# Side-chain substitutions in a nanobody against YgiN

The target was the bacterial quinol monooxygenase YgiN: MVKLAILAKLEAKPGKENELAELLINALPLVQQELGTVSWYALKLGPTTFGIFDTFESEESRQTHLSGKLVAALMSAADDLFEPEPSIELAEIIAFK

The starting binder was a 116-residue nanobody: QVQLVESGGGLVRTGGSLRLSCAASGSKSRLSLFKWYRQAPGLQREWIATILFNGPVDYASSVEGRFTGSRENEETVYLYLNNLEPEDTAVYYCEVYDMKTRESYWGQGTQVTVSS

Structure prediction before any mutation:
Amino acid sequence: MVKLAILAKLEAKPGKENELAELLINALPLVQQELGTVSWYALKLGPTTFGIFDTFESEESRQTHLSGKLVAALMSAADDLFEPEPSIELAEIIAFK
Amino acid sequence: QVQLVESGGGLVRTGGSLRLSCAASGSKSRLSLFKWYRQAPGLQREWIATILFNGPVDYASSVEGRFTGSRENEETVYLYLNNLEPEDTAVYYCEVYDMKTRESYWGQGTQVTVSS
């Protein structure tokens, strides 16, 4: 049962919007290898603004995700694709369906 | 290469407080995390807190509410240990984790001993 989430917001650099979208779409196989990441959503919030929302059952699983291959791929792209650095919010899930 | 030095450990009475610090020197990414762990004798190393590059802190449930992590700058973080109990006795370790490369660097640890 999920208890925890991360909410991240990514702002694409001008002209990098499509490349960022493709990175997020192509990252799905990496997160599918993460047994502790229960749900993962890549979101388009506006023309240049993207989000990631993901859910976990434990702090350990959230910690594993932060140290995983998907996050590393995103952070490796940070200087080229987003400005400023991603905002990352750590959340407790108080209701779900 | 990154070198880490933990400090601030010592002997304290039950209910007391300590401030641990972790200072990282050398080149590292600005997208690095500082993580705190502890290891009591005969037990596995336990993750206790992660301080994100942008300030948020994630805590293990065992220490939430009693321990507070903070980041002074890109090179230095603190862990405030409050309401200490004998069960908190351990060597406390700092790890710097580079989120881009997935490389880890560790300090030597600082001893915290909580007496009755």
């Amino acid at each position: 049962m999920v208890k925890l989430a991360i909410l991240a917001k990514l702002e694409a650099k001008p002209g990098k919007e499509n490349e960022l979208a493709e990175l997020l779409i192509n990252a799905l196989p990496l997160v599918q290898q993460e047994l502790g990441t229960v749900s993962w959503y890549a979101l388009k919030l506006g023309p240049t603004t993207f989000g990631i929302f993901d859910t976990f059952e434990s702090e350990e699983s959230r910690q594993t995700h932060l140290s995983g291959k998907l996050v590393a791929a995103l952070m490796s792209a940070a200087d080229d694709l987003f400005e400023p650095e991603p905002s990352i919010e750590l959340a407790e899930i108080i209701a779900f369906k | 290469q990154v070198q880490l030095v933990e400090s601030g450990g010592g002997l304290v009475r039950t209910g007391g407080s300590l401030r641990l610090s972790c200072a990282a020197s050398g080149s590292k990414s600005r997208l690095s995390l500082f993580k705190w762990y502890r290891q009591a004798p005969g037990l596995q190393r336990e993750w206790i807190a992660t301080i994100l590059f942008n300030g948020p802190v994630d805590y293990a449930s065992s220490v939430e509410g009693r321990f507070t992590g903070s980041r002074e700058n890109e090179e230095t973080v603190y862990l405030y240990l409050n309401n200490l109990e004998p069960e908190d006795t351990a060597v406390y370790y700092c790890e710097v984790y580079d989120m881009k490369t997935r490389e880890s660097y560790w300090g030597q640890g600082t001893q915290v001993t909580v007496s009755s």

The site comprised a helical stretch of the target from E59 to D79, the loop residues E85 and P86, and a strand carrying I88 and L90. Numbering runs sequentially along each chain rather than by an antibody scheme. Below, residues numbered 59 to 90 belong to the target and all others to the binder.

Every structure, and every gain, loss or tie in binding, was a computational estimate rather than a measurement. Each step was compared with the parent sequence, the best design up to that point.

## 1. F53Y

Here is what F53Y did to this binder: it raised predicted affinity. In CDR2, F53 had rested against the target's M75 and I88. Tyrosine kept both contacts, reached E85 and hydrogen-bonded to the backbone of P86. Its hydroxyl probably suited a spot where hydrophobic side chains bordered exposed backbone. Y53 was carried forward.

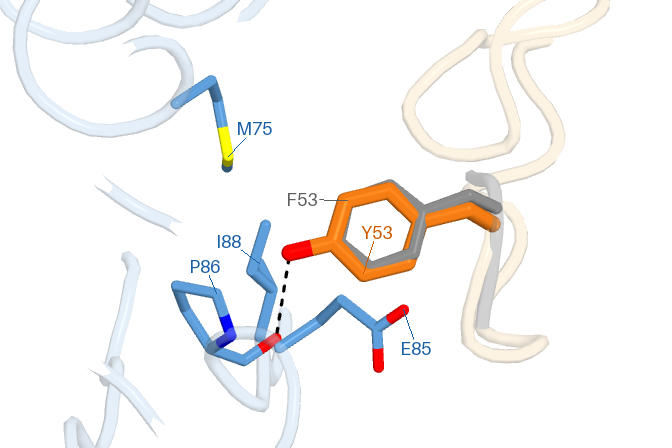
F53Y beside target M75, E85, P86 and I88, with the old side chain gray, the new one orange and target residues blue. Only one of the repeated predictions is pictured each time, with dashes for its possible hydrogen bonds; a bond that most other predictions lack is treated as absent in the text.

## 2. T50F, D58H and R102F

Predicted binding under T50F, D58H and R102F was severely impaired. In CDR2, F50 spread over more of the target but gave up a hydrogen bond to Q63, and H58 lost the salt bridge to R62. In CDR3, F102 lost arginine's bond to the S67 backbone. The added nonpolar contact apparently could not repay these polar losses, and the parent sequence stood.

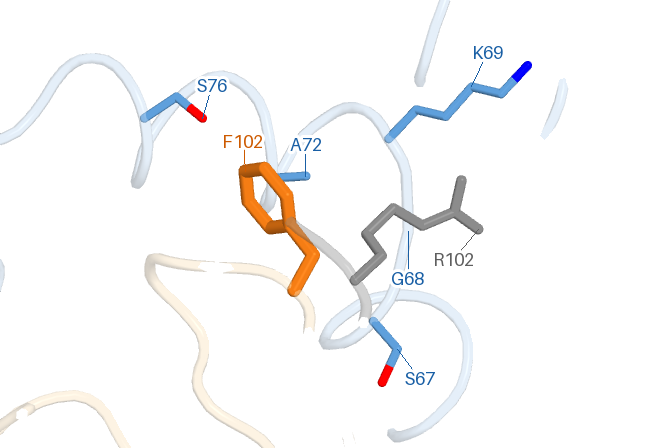
R102F near target S67, G68, K69, A72 and S76.

## 3. L31R and D58L

With L31R and D58L, the target was predicted to be held about equally tightly. In CDR1, R31 kept leucine's contacts with M75 and E85 and added salt bridges to D79 and E85. L58 traded the R62 salt bridge for wider packing against R62, Q63, L66 and L90. A gain may have offset a loss, or both may have been neutral. Neither was kept.

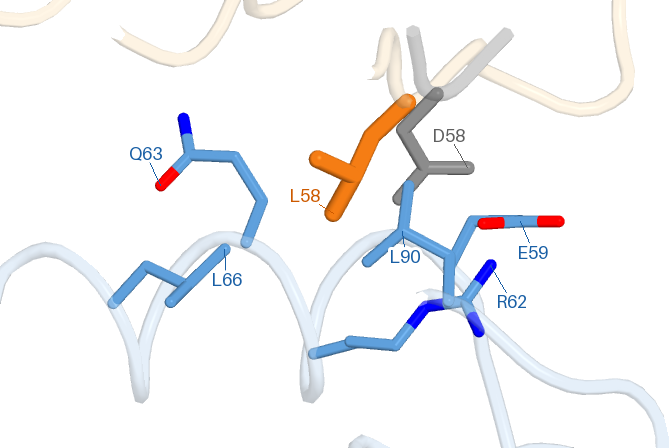
D58L among target E59, R62, Q63, L66 and L90.

## 4. Y53H

I would call Y53H a loser for predicted binding. Histidine preserved the hydrogen bond to the target's P86 backbone and the contact with I88, but no longer lay against M75 or E85. The bond alone therefore seemed insufficient without the larger ring, and Y53 stayed.

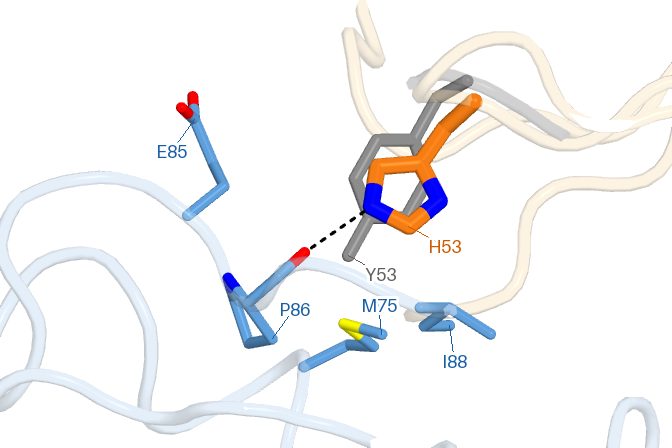
Y53H beside target M75, E85, P86 and I88.

## 5. R30Y and L31I

R30Y with L31I, against the parent sequence, was computed to be far weaker. R30 had formed a salt bridge with the target's E85, while L31 touched M75 and E85. The variant could not be placed reliably on the target, so its contacts offered no explanation. Removing a positive charge beside an acidic patch was one plausible cause. The pair was discarded.

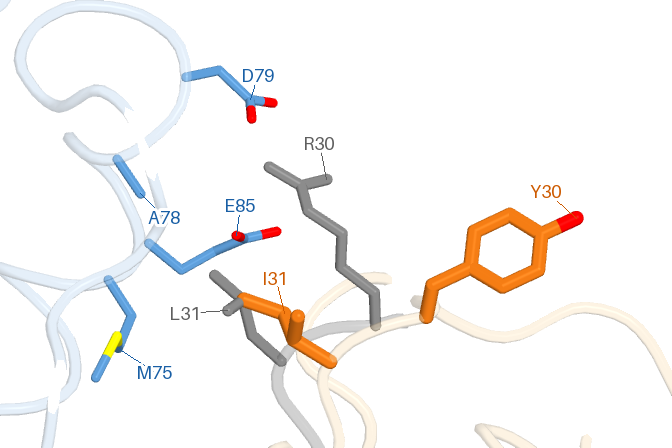
L31I and R30Y laid onto the earlier design's pose, near target M75, A78, D79 and E85.

## 6. K35T and Y97L

Together, K35T and Y97L lowered predicted affinity. K35 in CDR1 had hydrogen-bonded to the target's S67, and Y97 in CDR3 to that residue's backbone. The shorter T35 only grazed Q63, while L97 touched S67 but had no polar group to offer. Losing both bonds may have loosened the hold on this helix. Neither was adopted.

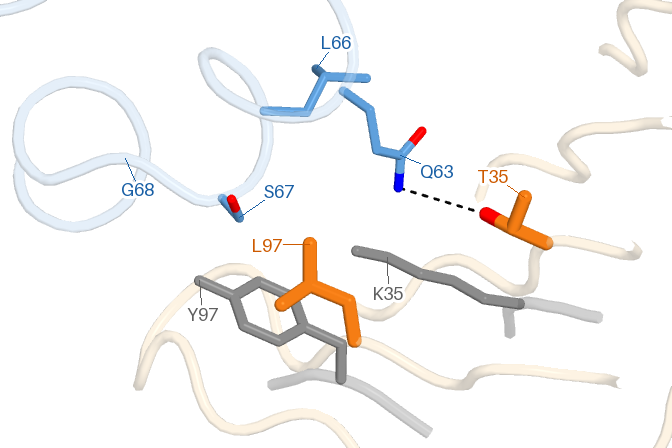
Y97L and K35T near target Q63, L66, S67 and G68.

## 7. L31Y, L52I and Y97H

Modelled binding under L31Y, L52I and Y97H was improved. Y31 retained the target's M75 and E85, extended to A78 and hydrogen-bonded to D79. I52 covered I88 and L90 as leucine had. H97 stayed against S67 without the backbone bond, which was thus not essential. Elsewhere, binder L33 met L66. Y31 showed the clearest gain in contacts, though its effect was not isolated. All three entered the parent sequence.

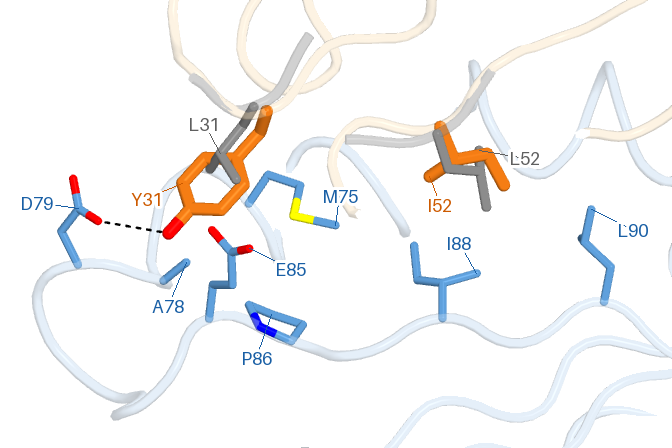
L31Y and L52I with target M75, A78, D79, E85, P86, I88 and L90.

## 8. Y31V and N54M

With Y31V and N54M, the model expected the target to be held much more weakly. Valine reached only M75, giving up A78, E85 and the bond to D79. In CDR2, M54 brushed E85 but could not reproduce asparagine's hydrogen bond to the I88 backbone. Binder I52 and Y53 also lost contacts, suggesting a disturbance beyond the substituted positions. Both were dropped.

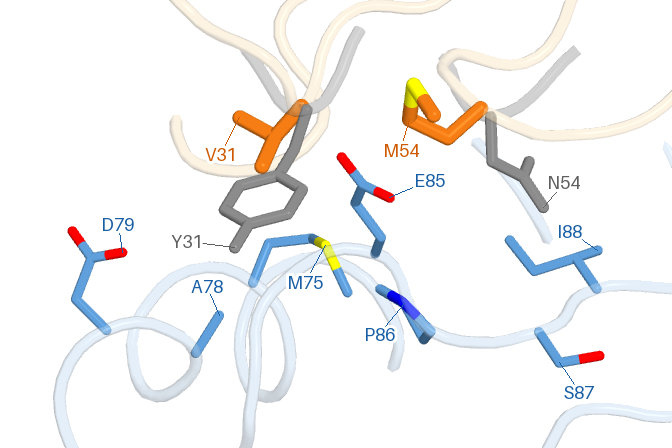
Y31V and N54M with target M75, A78, D79, E85, P86, S87 and I88.

## 9. Y53I and N54S

I would count Y53I with N54S a heavy loser for predicted binding. S54 still bonded to the target's I88 backbone, but I53 scarcely reached E85 and P86 and left M75 and I88 behind. Hydrogen bonds from binder K35 and T50 also disappeared. Loss of the tyrosine seemed the likelier cause, and the parent sequence was retained.

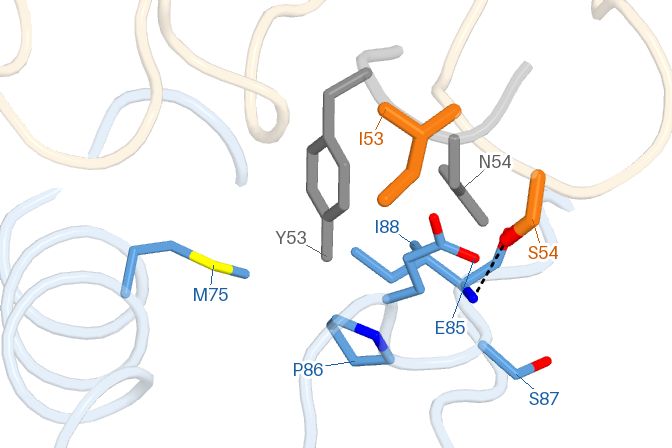
Y53I and N54S beside target M75, E85, P86, S87 and I88.

## 10. K35N and V57A

Set against the parent sequence, K35N with V57A was predicted to be weaker. N35 hydrogen-bonded to the target's Q63 instead of S67, and A57 in CDR2 lost valine's faint touch on L90. Binder W47, in the framework, and T50 no longer packed against Q63, so the new bond may have cost existing contacts. Neither substitution was kept.

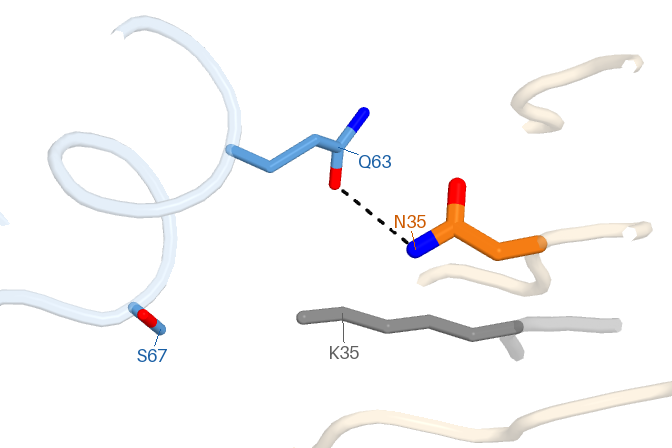
K35N near target Q63 and S67.

## 11. S29L and K100R

The effect of S29L and K100R was to raise predicted affinity. Position 29 made no lasting contact with the target as either residue. In the parent sequence, K100 of CDR3 lay against M75 and S76. R100 did too, adding a salt bridge to D79 and a bond from its own backbone to S76. Lysine had shown both in the starting model, so arginine may simply have held them more reliably, though an indirect effect of L29 remained possible. Both were carried forward.

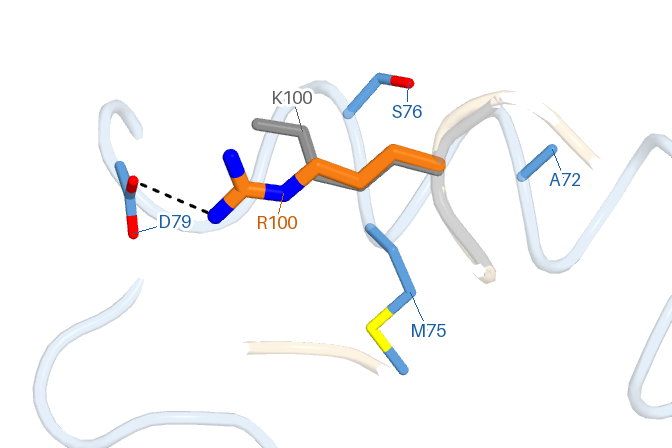
K100R beside target A72, M75, S76 and D79.

## 12. Y31F and M99F

Under Y31F and M99F, computed binding was greatly impaired. F31 kept tyrosine's packing but lacked the hydroxyl that bonded to the target's D79. In CDR3, F99 added L66 and V71 to methionine's contact with M75, while binder L33 and W47 lost their contacts. The missing hydroxyl, the bulkier ring at 99, or both could have been responsible. The pair was rejected.

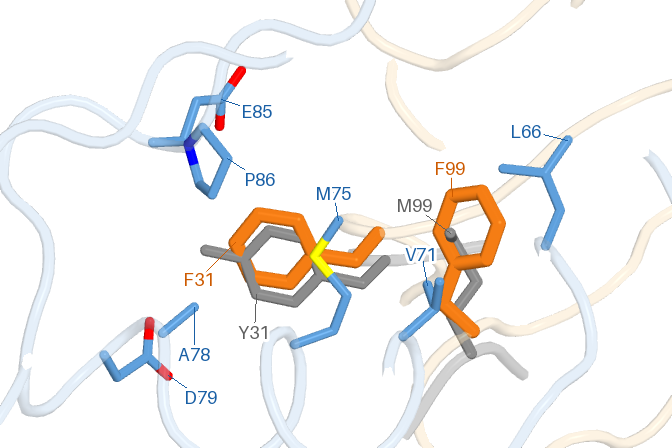
Y31F and M99F with target L66, V71, M75, A78, D79, E85 and P86.

## 13. L33D, V57A and D58N

With L33D, V57A and D58N in place, the predicted hold on the target was far weaker. D33 in CDR1 abandoned the hydrophobic L66, a poor partner for a carboxylate, and A57 made no stable contact. N58 replaced an unfavorable closeness of like charges with a hydrogen bond to E59, but lost the R62 salt bridge and a bond to Q63. The losses apparently outweighed that relief, and none was kept.

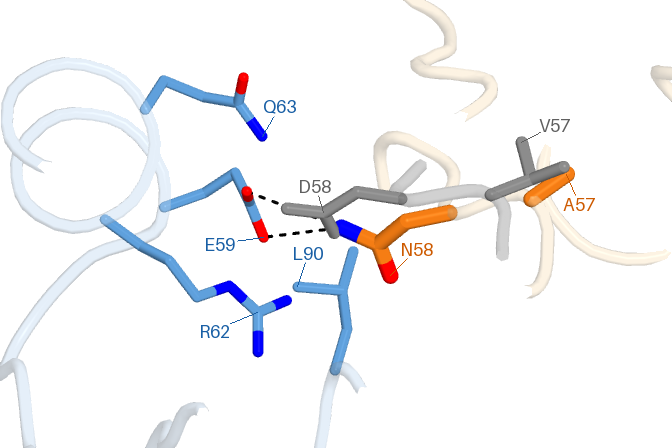
D58N and V57A near target E59, R62, Q63 and L90.

## 14. R30D and D58E

I would rate R30D with D58E a loser in the predictions. R30 had formed salt bridges with the target's D79 and E85, whereas D30 put a negative charge near D79, and binder Y31 lost its bond there. E58 kept the R62 salt bridge but gave up Q63 and L90. Charge repulsion was a likely contributor, and the parent sequence stood.

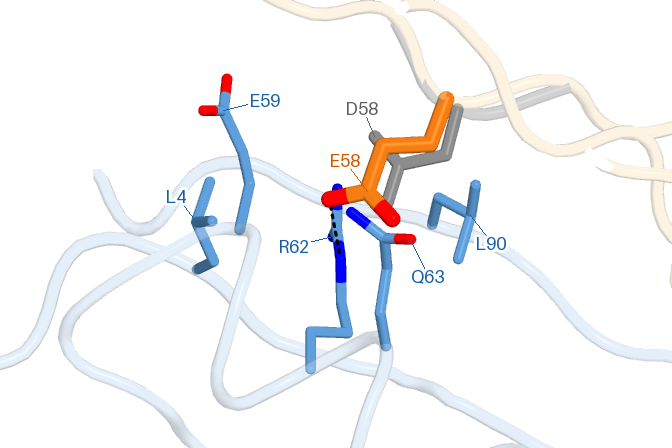
D58E with target residues including E59, R62, Q63 and L90.

## 15. Y31L, D58I and M99Y

Y31L, D58I and M99Y, relative to the parent sequence, gave far weaker modelled binding. L31 kept only the target's E85. I58 exchanged its polar bonds for packing, and Y99 gained V71, A72 and a bond to the L66 backbone. Binder T50, I52 and H97 each lost contact. As in step 12, a ring at 99 accompanied the loss of Y31, so their effects could not be separated. All three were discarded.

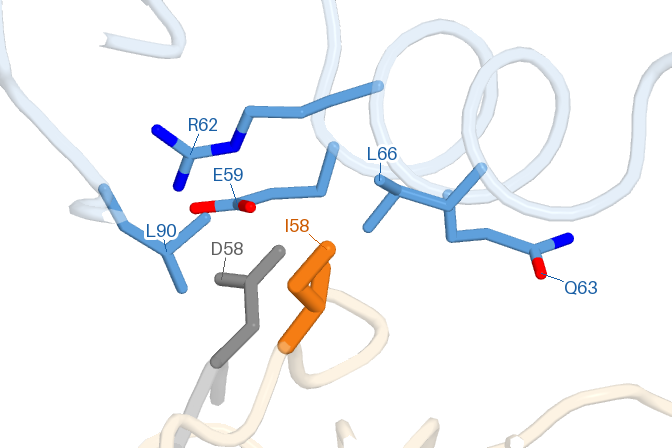
D58I among target E59, R62, Q63, L66 and L90.

## 16. V57F

On its own, V57F lowered predicted affinity. Valine had only skimmed the target's L90, and phenylalanine found no lasting partner. Binder W47 and T50 lost packing against Q63, and N54 bonded to E85 instead of the I88 backbone. The cost therefore seemed indirect, perhaps through a shift of CDR2. V57 stayed.

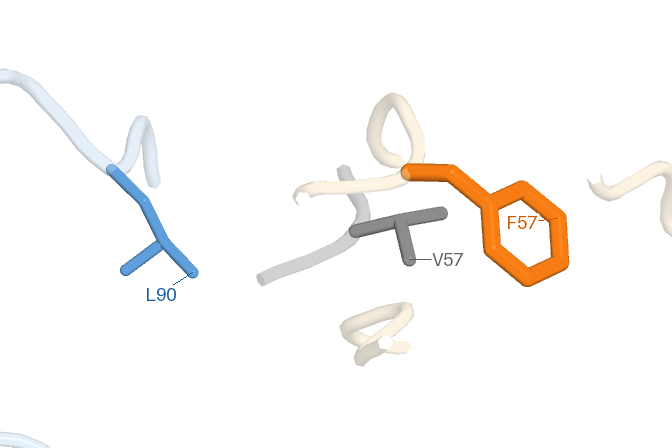
V57F near target L90.

## 17. N54M and V57E

Predicted binding under N54M and V57E was impaired. M54 lost the hydrogen bond to the target's I88 backbone and made no consistent contact in return, while E57 remained as marginal to L90 as valine had been. Binder P56 gained I88, but that apparently did not replace a polar link to the strand. Neither was adopted.

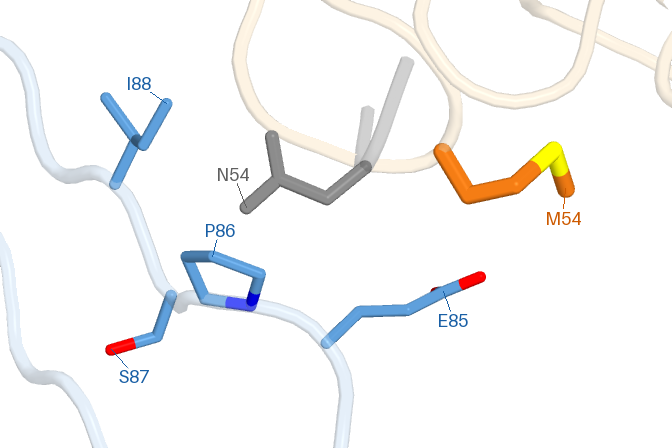
N54M beside target E85, P86, S87 and I88.

## 18. Y53V

With Y53V, the target was expected to be held more weakly. Valine kept none of tyrosine's contacts with M75, E85, P86 and I88, and binder N54 lost its bond to the I88 backbone. A small branched side chain seemed unable to span this gap between helix and strand. Y53 was retained.

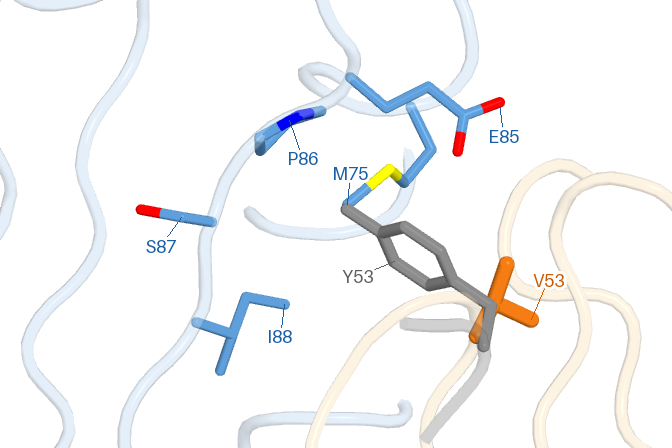
Y53V beside target M75, E85, P86, S87 and I88.

## 19. R30K and Y31S

I would call R30K with Y31S a major loser for predicted binding. K30 kept the positive charge yet formed neither salt bridge and hardly met the target's E85. S31 kept a hydroxyl but only skimmed M75 and E85, losing the bond to D79. Reach and shape appeared to matter as well as chemical type. Both were dropped.

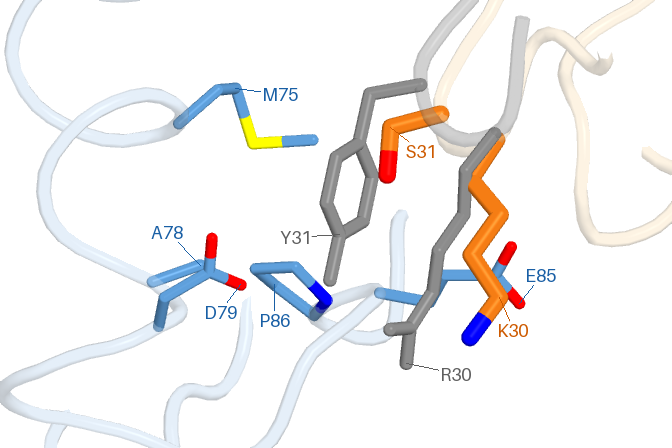
Y31S and R30K with target M75, A78, D79, E85 and P86.

## The resulting design

The best design came from step 11 and carried S29L, L31Y, L52I, F53Y, Y97H and K100R. It was predicted to bind far better than the start, with a confidently modelled interface.

Its sequence was: QVQLVESGGGLVRTGGSLRLSCAASGSKLRYSLFKWYRQAPGLQREWIATIIYNGPVDYASSVEGRFTGSRENEETVYLYLNNLEPEDTAVYYCEVHDMRTRESYWGQGTQVTVSS

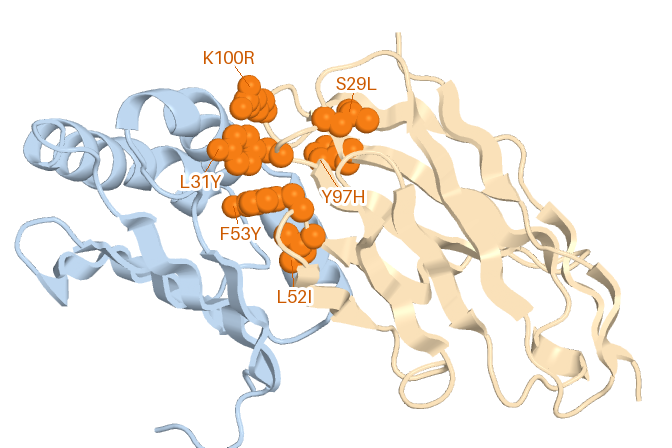
The whole final complex, with the target pale blue, the binder pale orange and side chains that differ from the start as orange spheres.

## What the target wanted from a binder

The predictions favored tyrosines at binder positions 31 and 53, each touching the target's M75 and E85 while offering a hydrogen bond, to D79 and the P86 backbone respectively. The evidence was firmest at 53, where single substitutions put tyrosine ahead of phenylalanine, histidine and valine. Arginines at 30 and 100 complemented the acidic D79 and E85, though neither was tested alone.

Elsewhere, the favored design set hydrophobic L33, I52, P56 and M99 against the target's L66, I88, L90 and M75. Polar groups tied down the rest: T50 to Q63, D58 to R62, and N54 and R102 to the backbones of I88 and S67. Position 58 showed some latitude, since leucine was tolerated alongside L31R.

The predictions argued against shrinking either tyrosine or adding bulk at 57. Less certainly, because they arose in combination, they disfavored acids at 30 and 33, shorter side chains at 35, methionine at 54 and aromatic rings at 50, 99 and 102. They favored preserving well-matched polar partners over merely covering more of the target.